# Minibinder design against phosphoheptose isomerase from Eubacteriales

Target sequence: MKQSSVEFIEQFKKENPALLEQAGCAGEAVELLAQCYHSGGKVLVCGNGGSASDSEHIVGELMKGFIKKRPLDHCELERLEQNTKDEAELKWMGENLQRGLPAISLVSQSALLTAFANDAEPKLVFAQQVMGYGQERDIFIGLSTSGNSENVVYGAKAAKSQGMDVISFTGARDSRLSEISSVVLRSNETETYKVQEEHIKLYHLICAVLENEMFER

Starting binder sequence: GRHDTPAGARLMAANAELYRLLIMTDDDDPAGRAEVHRVARQANEALQEVMANDPNEAARARAEELGRSLTPDMDSDEVMDWLSEVVKLMNS

In silico complex, binder last:
Amino acid sequence: MKQSSVEFIEQFKKENPALLEQAGCAGEAVELLAQCYHSGGKVLVCGNGGSASDSEHIVGELMKGFIKKRPLDHCELERLEQNTKDEAELKWMGENLQRGLPAISLVSQSALLTAFANDAEPKLVFAQQVMGYGQERDIFIGLSTSGNSENVVYGAKAAKSQGMDVISFTGARDSRLSEISSVVLRSNETETYKVQEEHIKLYHLICAVLENEMFER
Amino acid sequence: GRHDTPAGARLMAANAELYRLLIMTDDDDPAGRAEVHRVARQANEALQEVMANDPNEAARARAEELGRSLTPDMDSDEVMDWLSEVVKLMNS
């Protein structure tokens, strides 16, 4: 891990003394995610309620610049130029597109949600997407304030069956989700919104540190 | 079949909306929970209409049982379980 990433985590610990242990777990999550992305993998992420919104937020922080600008590299610009001959259009696209870390939130695939609500088992819609999208080099991220949300647990079990690592964001207690996870980001809060606030801090840390690991300034 | 009637079409639309709400609604959002239950009742109304004249007596009995089991104090997991049983019945 880069020294600047280590310093970022140490600053987080200073600012968030209640999350010291979890800052270490965030470092472990970053190492798994960096390995995933270096091997050409992607993230599949889900949750319910406020944790569904968190899953979409994580995608937004992975798929474009979060705290860094992620300009296209030379090869990406060359490929864009092959099919974009208008010089103004090429400049505009090249200046405004950013490098992404591939990620998919499983919560808003409307056609599939409709199909599972009528033609299949509703509880398995996340698991089904993992079976369709997931590959061994990919990572599943599950957010569940209790750690026991059935559709998230089934998604994680499907991910394990595909050879994927599981990262979870949970509450304080051991849970069905934590039991099968490679890394667990626990909140010690008990109220749902407070658990979600701690999850936000932790996935912001993870996304910022991962960006620092994956991209040069 | 069961899905090919006007009530069946309403049930399918209500089921899809219900499932979307179940995924997107926060556990401690009272307005969202009320909306989940409103749409669940709409789904149940359509289910009862679809099943009222179904030739299978056991299926009719099951539909009535599912209707009685839907109560306003059910949490999201219990409503999801209910939805799973509705889908299972409709495809039996």
């Amino acid at each position: 891990m880069k020294q600047s990433s280590v310093e970022f985590i140490e600053q987080f610990k200073k600012e968030n003394p209640a999350l010291l242990e979890q800052a270490g777990c965030a470092g472990e999550a970053v190492e798994l995610l960096a390995q995933c992305y270096h091997s050409g993998g992607k993230v599949l992420v889900c949750g319910n309620g406020g944790s569904a919104s968190d899953s979409e937020h994580i995608v937004g922080e992975l798929m474009k610049g979060f705290i860094k600008k992620r300009p296209l590299d030379h090869c990406e610009l060359e490929r864009l130029e092959q099919n974009t001959k208008d010089e103004a259009e090429l400049k505009w696209m090249g200046e405004n597109l950013q490098r992404g870390l591939p990620a998919i939130s499983l919560v808003s695939q409307s056609a599939l949600l409709t199909a599972f609500a009528n033609d299949a088992e509703p509880k398995l819609v996340f698991a089904q997407q993992v079976m369709g999208y997931g590959q061994e080099r990919d990572i599943f991220i599950g957010l569940s304030t209790s750690g026991n949300s059935e559709n998230v647990v089934y998604g994680a079990k499907a991910a394990k069956s595909q050879g994927m690592d599981v990262i979870s964001f949970t509450g304080a207690r051991d849970s069905r989700l934590s039991e099968i996870s490679s890394v667990v980001l626990r909140s010690n809060e008990t109220e749902t919104y407070k658990v979600q606030e701690e999850h936000i801090k932790l996935y912001h840390l993870i996304c910022a540190v991962l960006e620092n690991e994956m991209f040069e300034r | 079949g069961r899905h090919d009637t006007p009530a069946g079409a309403r049930l399918m639309a209500a089921n899809a909306e219900l499932y979307r709400l179940l995924i997107m609604t926060d556990d401690d959002d009272p307005a969202g929970r009320a909306e989940v239950h409103r749409v669940a009742r709409q789904a149940n109304e359509a289910l009862q209409e679809v099943m009222a004249n179904d030739p299978n007596e056991a299926a009719r009995a099951r539909a009535e049982e599912l209707g009685r089991s839907l109560t306003p104090d059910m949490d999201s997991d219990e409503v999801m379980d209910w939805l799973s049983e509705v889908v299972k019945l409709m495809n039996s």

All structures and effects on binding described here are computed predictions, plausible but not measured.

## 1. N15F/D26Q

N15F/D26Q is predicted to be deleterious relative to the starting design, which remains the baseline. Binder N15, in helix 1, lies against target A117 and hydrogen-bonds to N118, while the binder's loop residue D26 bonds to the backbone of target G50. The variant cannot be placed reliably. Phenylalanine cannot make the first bond and the longer glutamine may misalign the second, so either could be responsible.

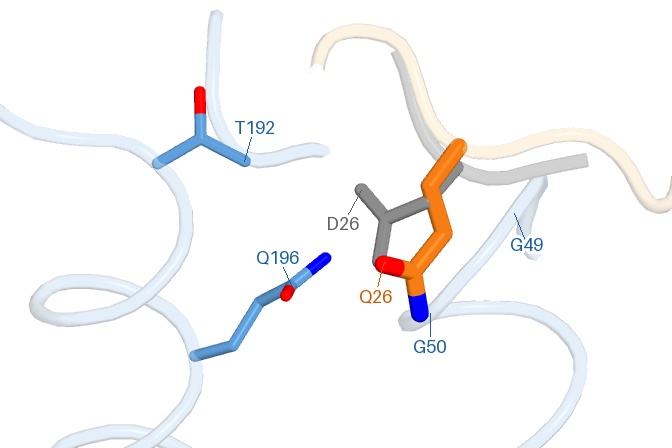
D26Q near target G49, G50, T192 and Q196, with the old side chain gray, the new one orange and target residues blue. The close-ups each come from a single predicted structure, whose polar contacts are dashed; the text counts only contacts that most of the models share.

## 2. P55D/G67D

The predicted effect of P55D/G67D is neutral. Binder positions 55, in a loop, and 67, in helix 3, make no consistent contact with the target before or after, which probably explains the indifference. The baseline is unchanged.

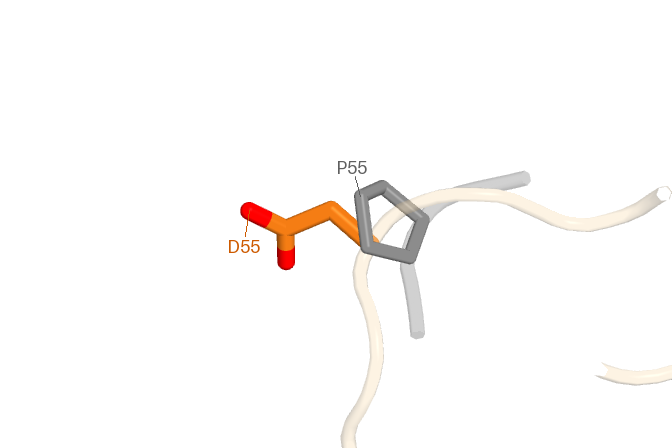
P55D, with no target residue close enough to be drawn.

## 3. D81F/N91T

D81F/N91T is predicted to be deleterious and is dropped. In binder helix 4, D81 forms a salt bridge with target K123, and N91 hydrogen-bonds to the backbone of target N118. The variant's pose is uncertain, but phenylalanine puts a bulky nonpolar ring at a charged site, and threonine may be too short to reach that backbone.

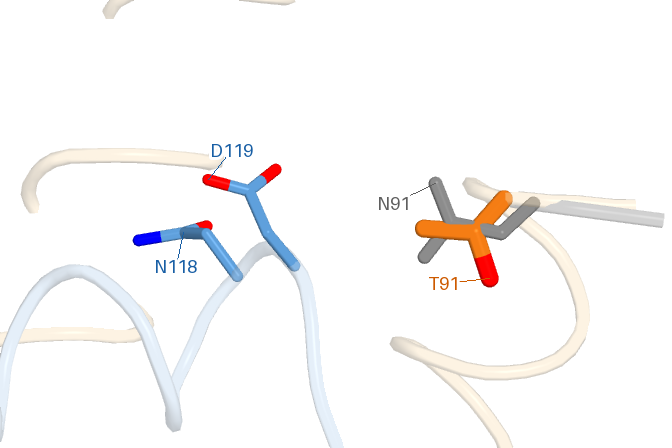
N91T beside target N118 and D119.

## 4. H3K/D77E

For H3K/D77E, the prediction is beneficial, and the variant becomes the baseline. Binder H3, in the N-terminal loop, only grazes target N118, whereas the longer, positive K3 hydrogen-bonds to its backbone and forms a salt bridge with target D119. In helix 4, binder D77 has no steady partner, and E77 approaches the like-charged target E150. The lysine is the likelier source of the gain, though it is not tested alone.

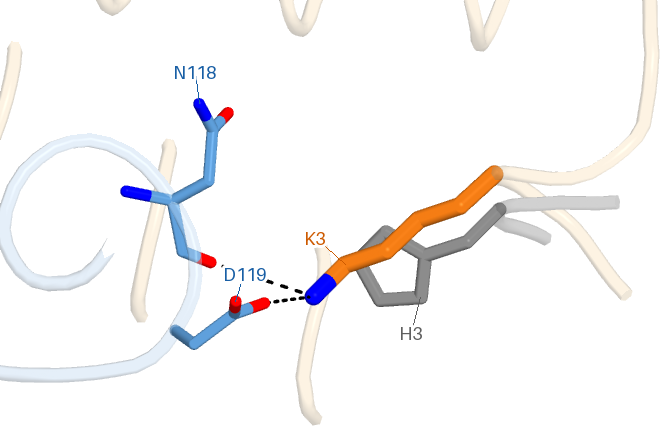
H3K beside target N118 and D119.

## 5. M12H/M80E

M12H/M80E is predicted to be neutral, so the baseline stands. In helix 1, binder H12 keeps the methionine's packing and backbone hydrogen bond with target N118. In helix 4, binder E80 still rests against target K123, but brings negative charge near E150. Binder K3 also loses its bond to the N118 backbone. Preserved packing may be why these drawbacks cost little.

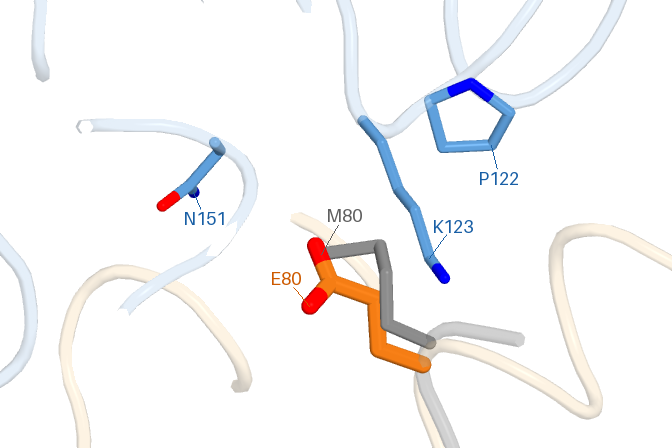
M80E near target P122, K123 and N151.

## 6. S84R/V87I

S84R/V87I is predicted to be strongly deleterious and is discarded. In binder helix 4, S84 hydrogen-bonds to target E121, and V87 fits against target N118 and P122. No dependable pose emerges for the variant. Arginine could in principle pair with E121, but both substitutions add bulk, which this stretch may be too tight to accept.

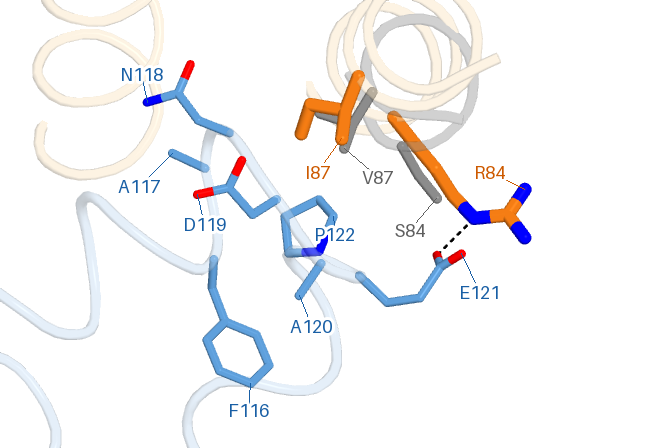
S84R/V87I near target A117, N118, E121 and P122.

## 7. N15W/I23N

With N15W/I23N, the predicted effect is strongly deleterious, and the baseline is kept. Binder I23, in helix 1, sits against target V107, L113 and F126 while its backbone bonds to that of G49. Asparagine is a poor match for this hydrophobic patch, and tryptophan may crowd the site where binder N15 bonds to target N118. Without a reliable pose, both explanations remain inferences.

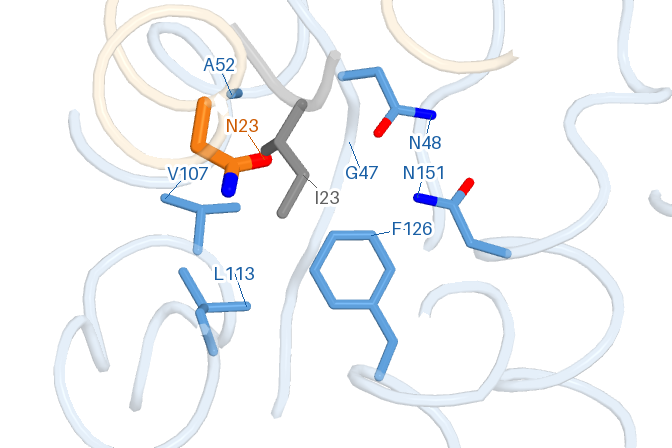
I23N near target G47, N48, V107, L113 and F126.

## 8. N15V/Y19F

N15V/Y19F is predicted to be deleterious and is not carried forward. Binder Y19, in helix 1, contacts target L113, A117, P122 and V125 and hydrogen-bonds to the P122 backbone. Phenylalanine keeps the ring without the hydroxyl, while valine removes the amide that bonds to target N118. The variant's placement is uncertain, and the result does not show that the hydroxyl itself is needed.

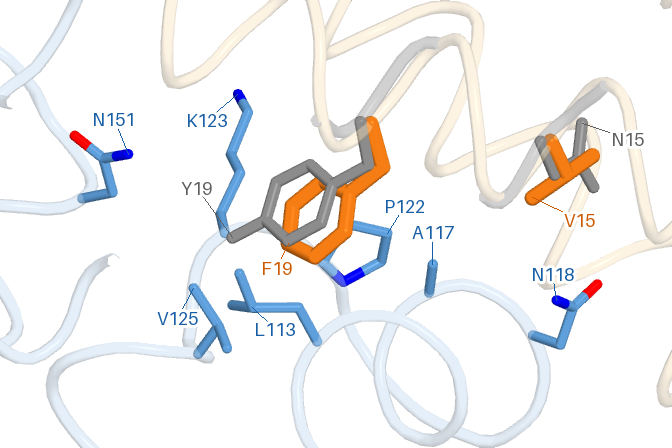
N15V/Y19F near target L113, A117, N118, P122 and V125.

## 9. A16D/L22E

The prediction for A16D/L22E is strongly deleterious, leaving the baseline in place. In binder helix 1, A16 nestles against target T114, and L22 only brushes target N48. The variant finds no trustworthy pose. Forcing a carboxylate into the space of a methyl group is a plausible cause, although the glutamate may contribute.

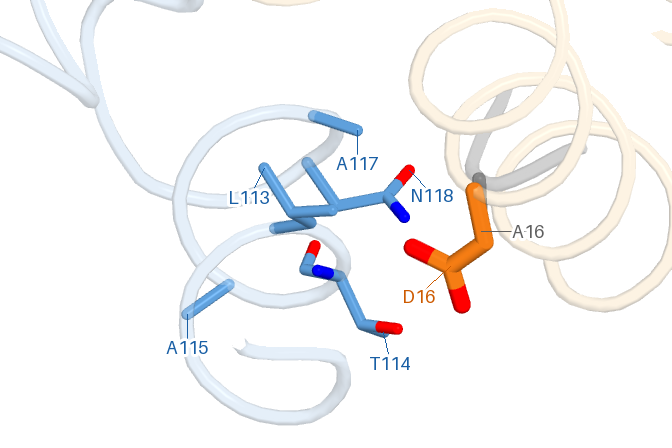
A16D, laid onto the earlier design's pose, near target L113, T114, A117 and N118.

## 10. K3R/S84N

K3R/S84N is predicted to be deleterious and is set aside. Binder K3 engages target N118 and D119, and binder S84 bonds to target E121; the variant is too uncertainly placed to say what survives. Arginine preserves the charge, so suspicion falls more on asparagine, which may not reproduce the short reach of serine's hydroxyl.

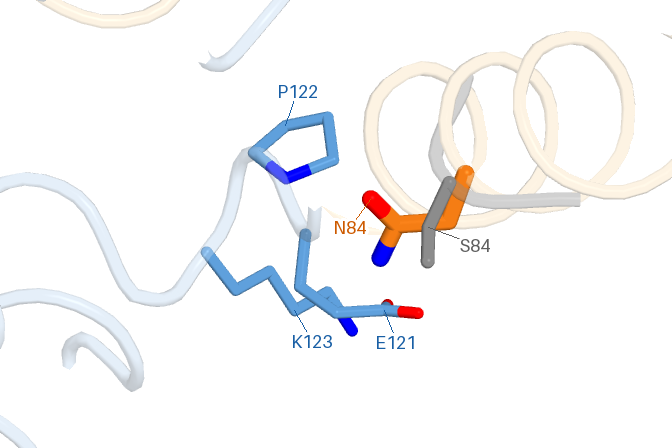
S84N beside target E121, P122 and K123.

## 11. A9Q/D81S

A9Q/D81S is predicted to be beneficial and becomes the new baseline. Binder position 9, in helix 1, has no steady target contact as either residue. Binder D81 pairs with target K123 but also lies near the negative E150. S81 trades the salt bridge for a hydrogen bond to K123 and removes that repulsion. A small, neutral polar group seems to suit this mixed-charge site, though A9Q could contribute indirectly.

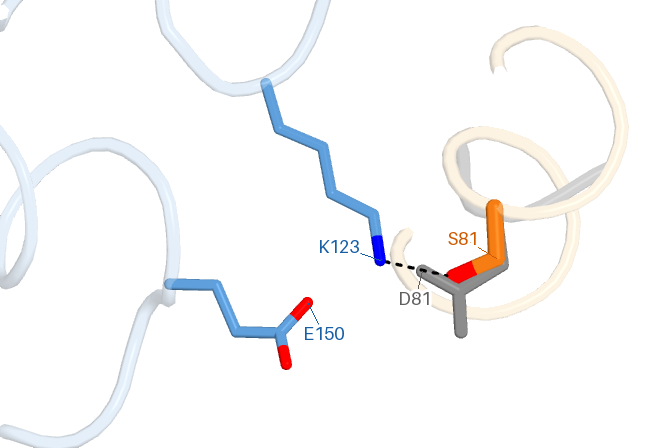
D81S beside target K123 and E150.

## 12. M24I/L83N

For M24I/L83N, the predicted outcome is strongly deleterious, so neither substitution is kept. Binder M24, in helix 1, reaches target A52, whereas the shorter, branched isoleucine only skims G49. In helix 4, binder L83 rests against target P122, which the polar asparagine hardly meets. Binder E77 also loses a hydrogen bond that it makes to the target E150 backbone in the baseline. Weaker nonpolar packing on both helices probably explains the decline.

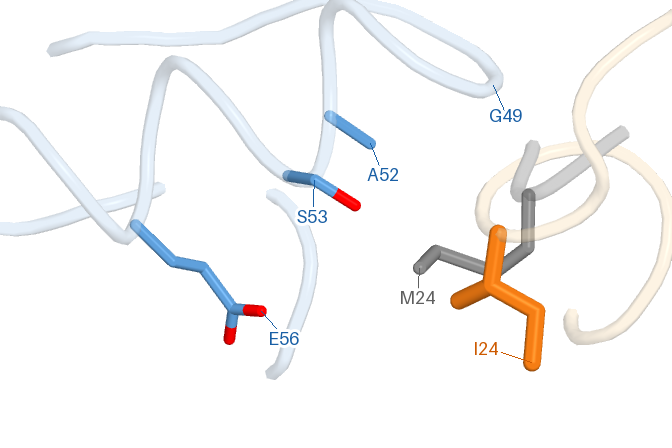
M24I near target G49, A52, S53 and E56.

## 13. K3R/S84A

K3R/S84A is predicted to be deleterious, and the baseline holds. Binder R3 retains lysine's hydrogen bond to the target N118 backbone and its salt bridge with D119. Binder A84 touches target P122 but gives up serine's bond to E121. This points to the missing hydroxyl, although K3R is never tested apart from a change at position 84.

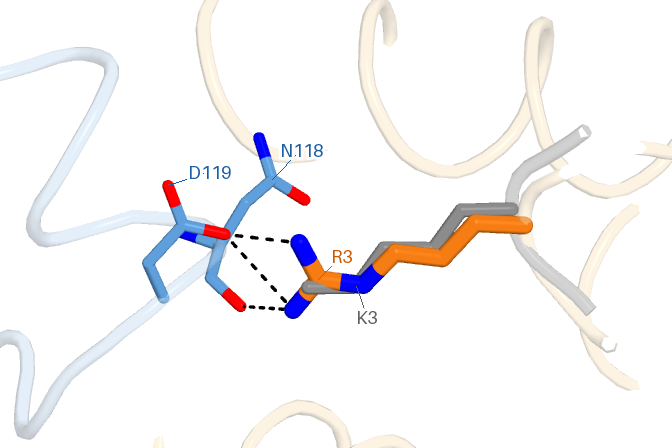
K3R beside target N118 and D119.

## 14. S81Y/S84N

The predicted effect of S81Y/S84N is strongly deleterious, and the variant is dropped. It replaces the binder serines that bond to target K123 and E121, and its pose cannot be established. Both new side chains can form hydrogen bonds, so their size and geometry are likelier problems than their polarity.

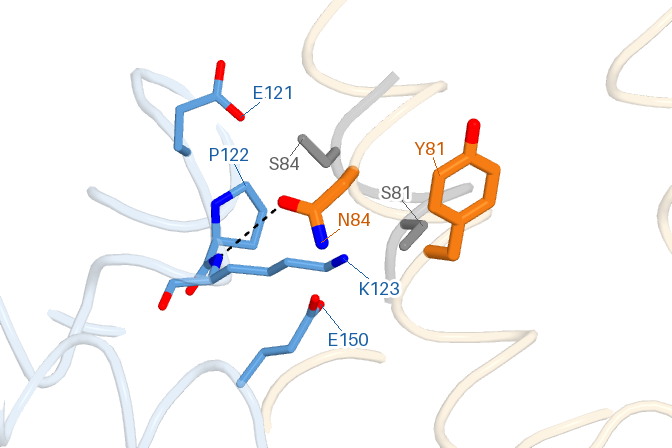
S81Y/S84N near target E121, P122, K123 and E150.

## 15. N15D/D28K

N15D/D28K is predicted to be strongly deleterious and is not retained. Binder D15 loses asparagine's hydrogen bond to target N118 and only grazes it and A117. The binder's loop residue D28 lies against target T192, which K28 scarcely reaches.

Elsewhere, binder I23 loses target L113, and binder D26 loses both its contact with target G49 and its bond to the G50 backbone, while binder M24 gains contact with target V107. Helix 1 and the following loop appear to shift. Aspartate matches asparagine in size but cannot donate a side-chain hydrogen bond, which may matter, though the charge reversal at 28 could also be responsible.

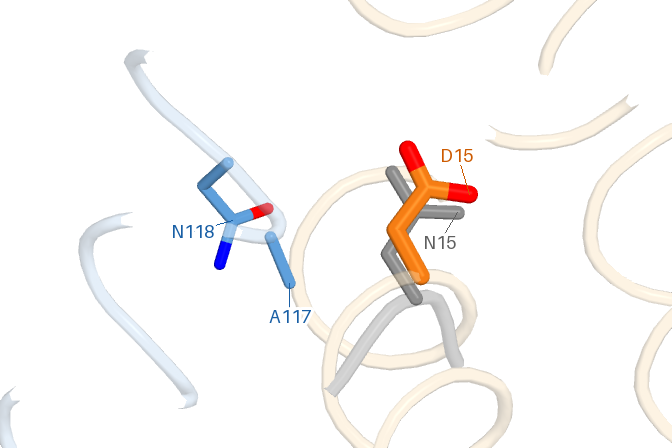
N15D beside target A117 and N118.

## 16. S81W/L83M

With S81W/L83M, the prediction is deleterious, and the baseline stays. Binder W81 makes only glancing contact with target K123 in place of serine's hydrogen bond, and binder E77 loses its bond to the target E150 backbone. Binder M83 keeps leucine's contact with target P122 and adds A117. Tryptophan is therefore the likelier liability, consistent with the other aromatic substitutions at 81.

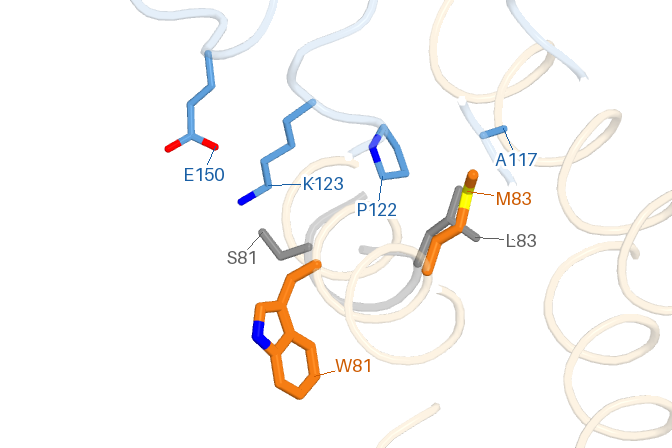
S81W/L83M near target A117, P122, K123 and E150.

## 17. N15Y/A16R

N15Y/A16R is predicted to be strongly deleterious and is discarded. Large side chains replace binder N15, which bonds to target N118, and binder A16, which lies against target T114. No reliable pose results, possibly because the added bulk holds helix 1 away from the target helix.

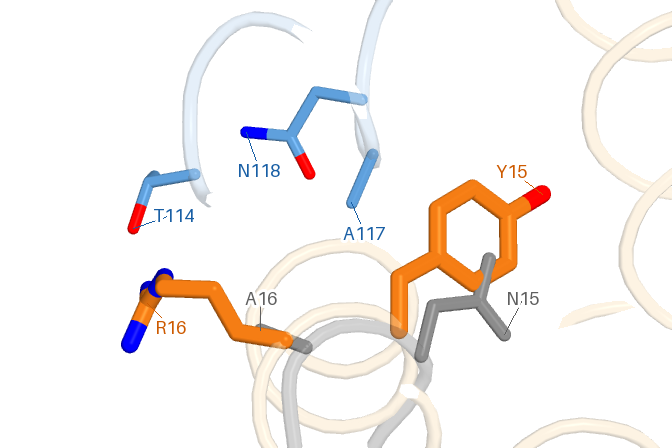
N15Y/A16R near target T114, A117 and N118.

## 18. Y19M/S76T

Y19M/S76T is predicted to be strongly beneficial and becomes the baseline. Binder M19 gives up tyrosine's hydrogen bond to the target P122 backbone, but keeps contact with L113, A117, P122 and V125 and additionally reaches F116. Binder position 76, in helix 4, has no steady target contact as either residue. Flexible methionine probably fits this hydrophobic pocket better than a rigid ring, although its effect is not isolated.

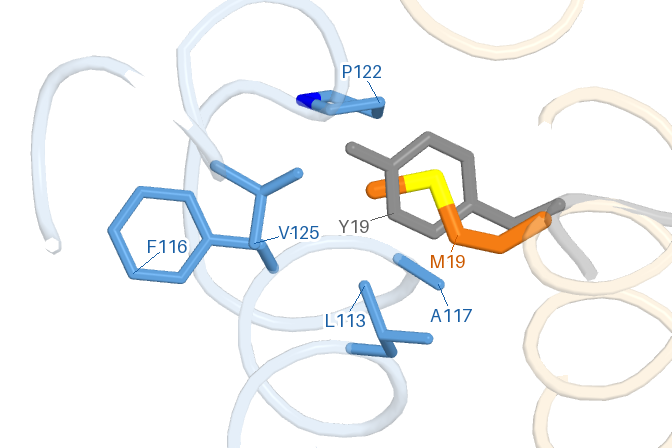
Y19M among target L113, F116, A117, P122 and V125.

## The resulting design

The best design overall carries H3K/A9Q/Y19M/S76T/D77E/D81S. It has a confidently modelled interface and is predicted to be a large improvement on the start.

Final binder sequence: GRKDTPAGQRLMAANAELMRLLIMTDDDDPAGRAEVHRVARQANEALQEVMANDPNEAARARAEELGRSLTPDMDTEEVMSWLSEVVKLMNS

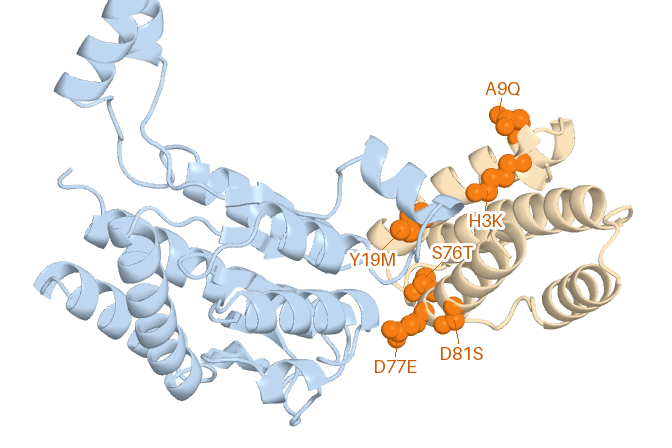
The final complex, with the target pale blue, the binder pale orange and side chains that differ from the start as orange spheres.

## What this target wants from a binder

Because every variant pairs substitutions, preferences at single positions are inferred. The predictions favor a nonpolar core on binder helix 1: flexible M19 in the pocket around target L113, F116 and V125, I23 against target V107, L113 and F126, and M24 reaching target A52. On helix 4, binder L83 and V87 cover target P122.

Around this core, they favor compact polar groups. Binder N15 and N91 bond to target N118, and binder S81 and S84 to target K123 and E121, respectively. In the binder's loops, positive K3 pairs with target D119, D26 bonds to target G50 and Q196, and D28 meets target T192. Binder positions 12 and 80 appear more tolerant, as do 55 and 67 away from the interface.

The predictions argue against replacing binder N15 or S84, putting bulk or charge at 16, placing aromatic rings at 81, and introducing polar side chains at 23 or 83. Near target K123 and E150, they favor a small neutral partner at binder position 81, even at the price of a salt bridge.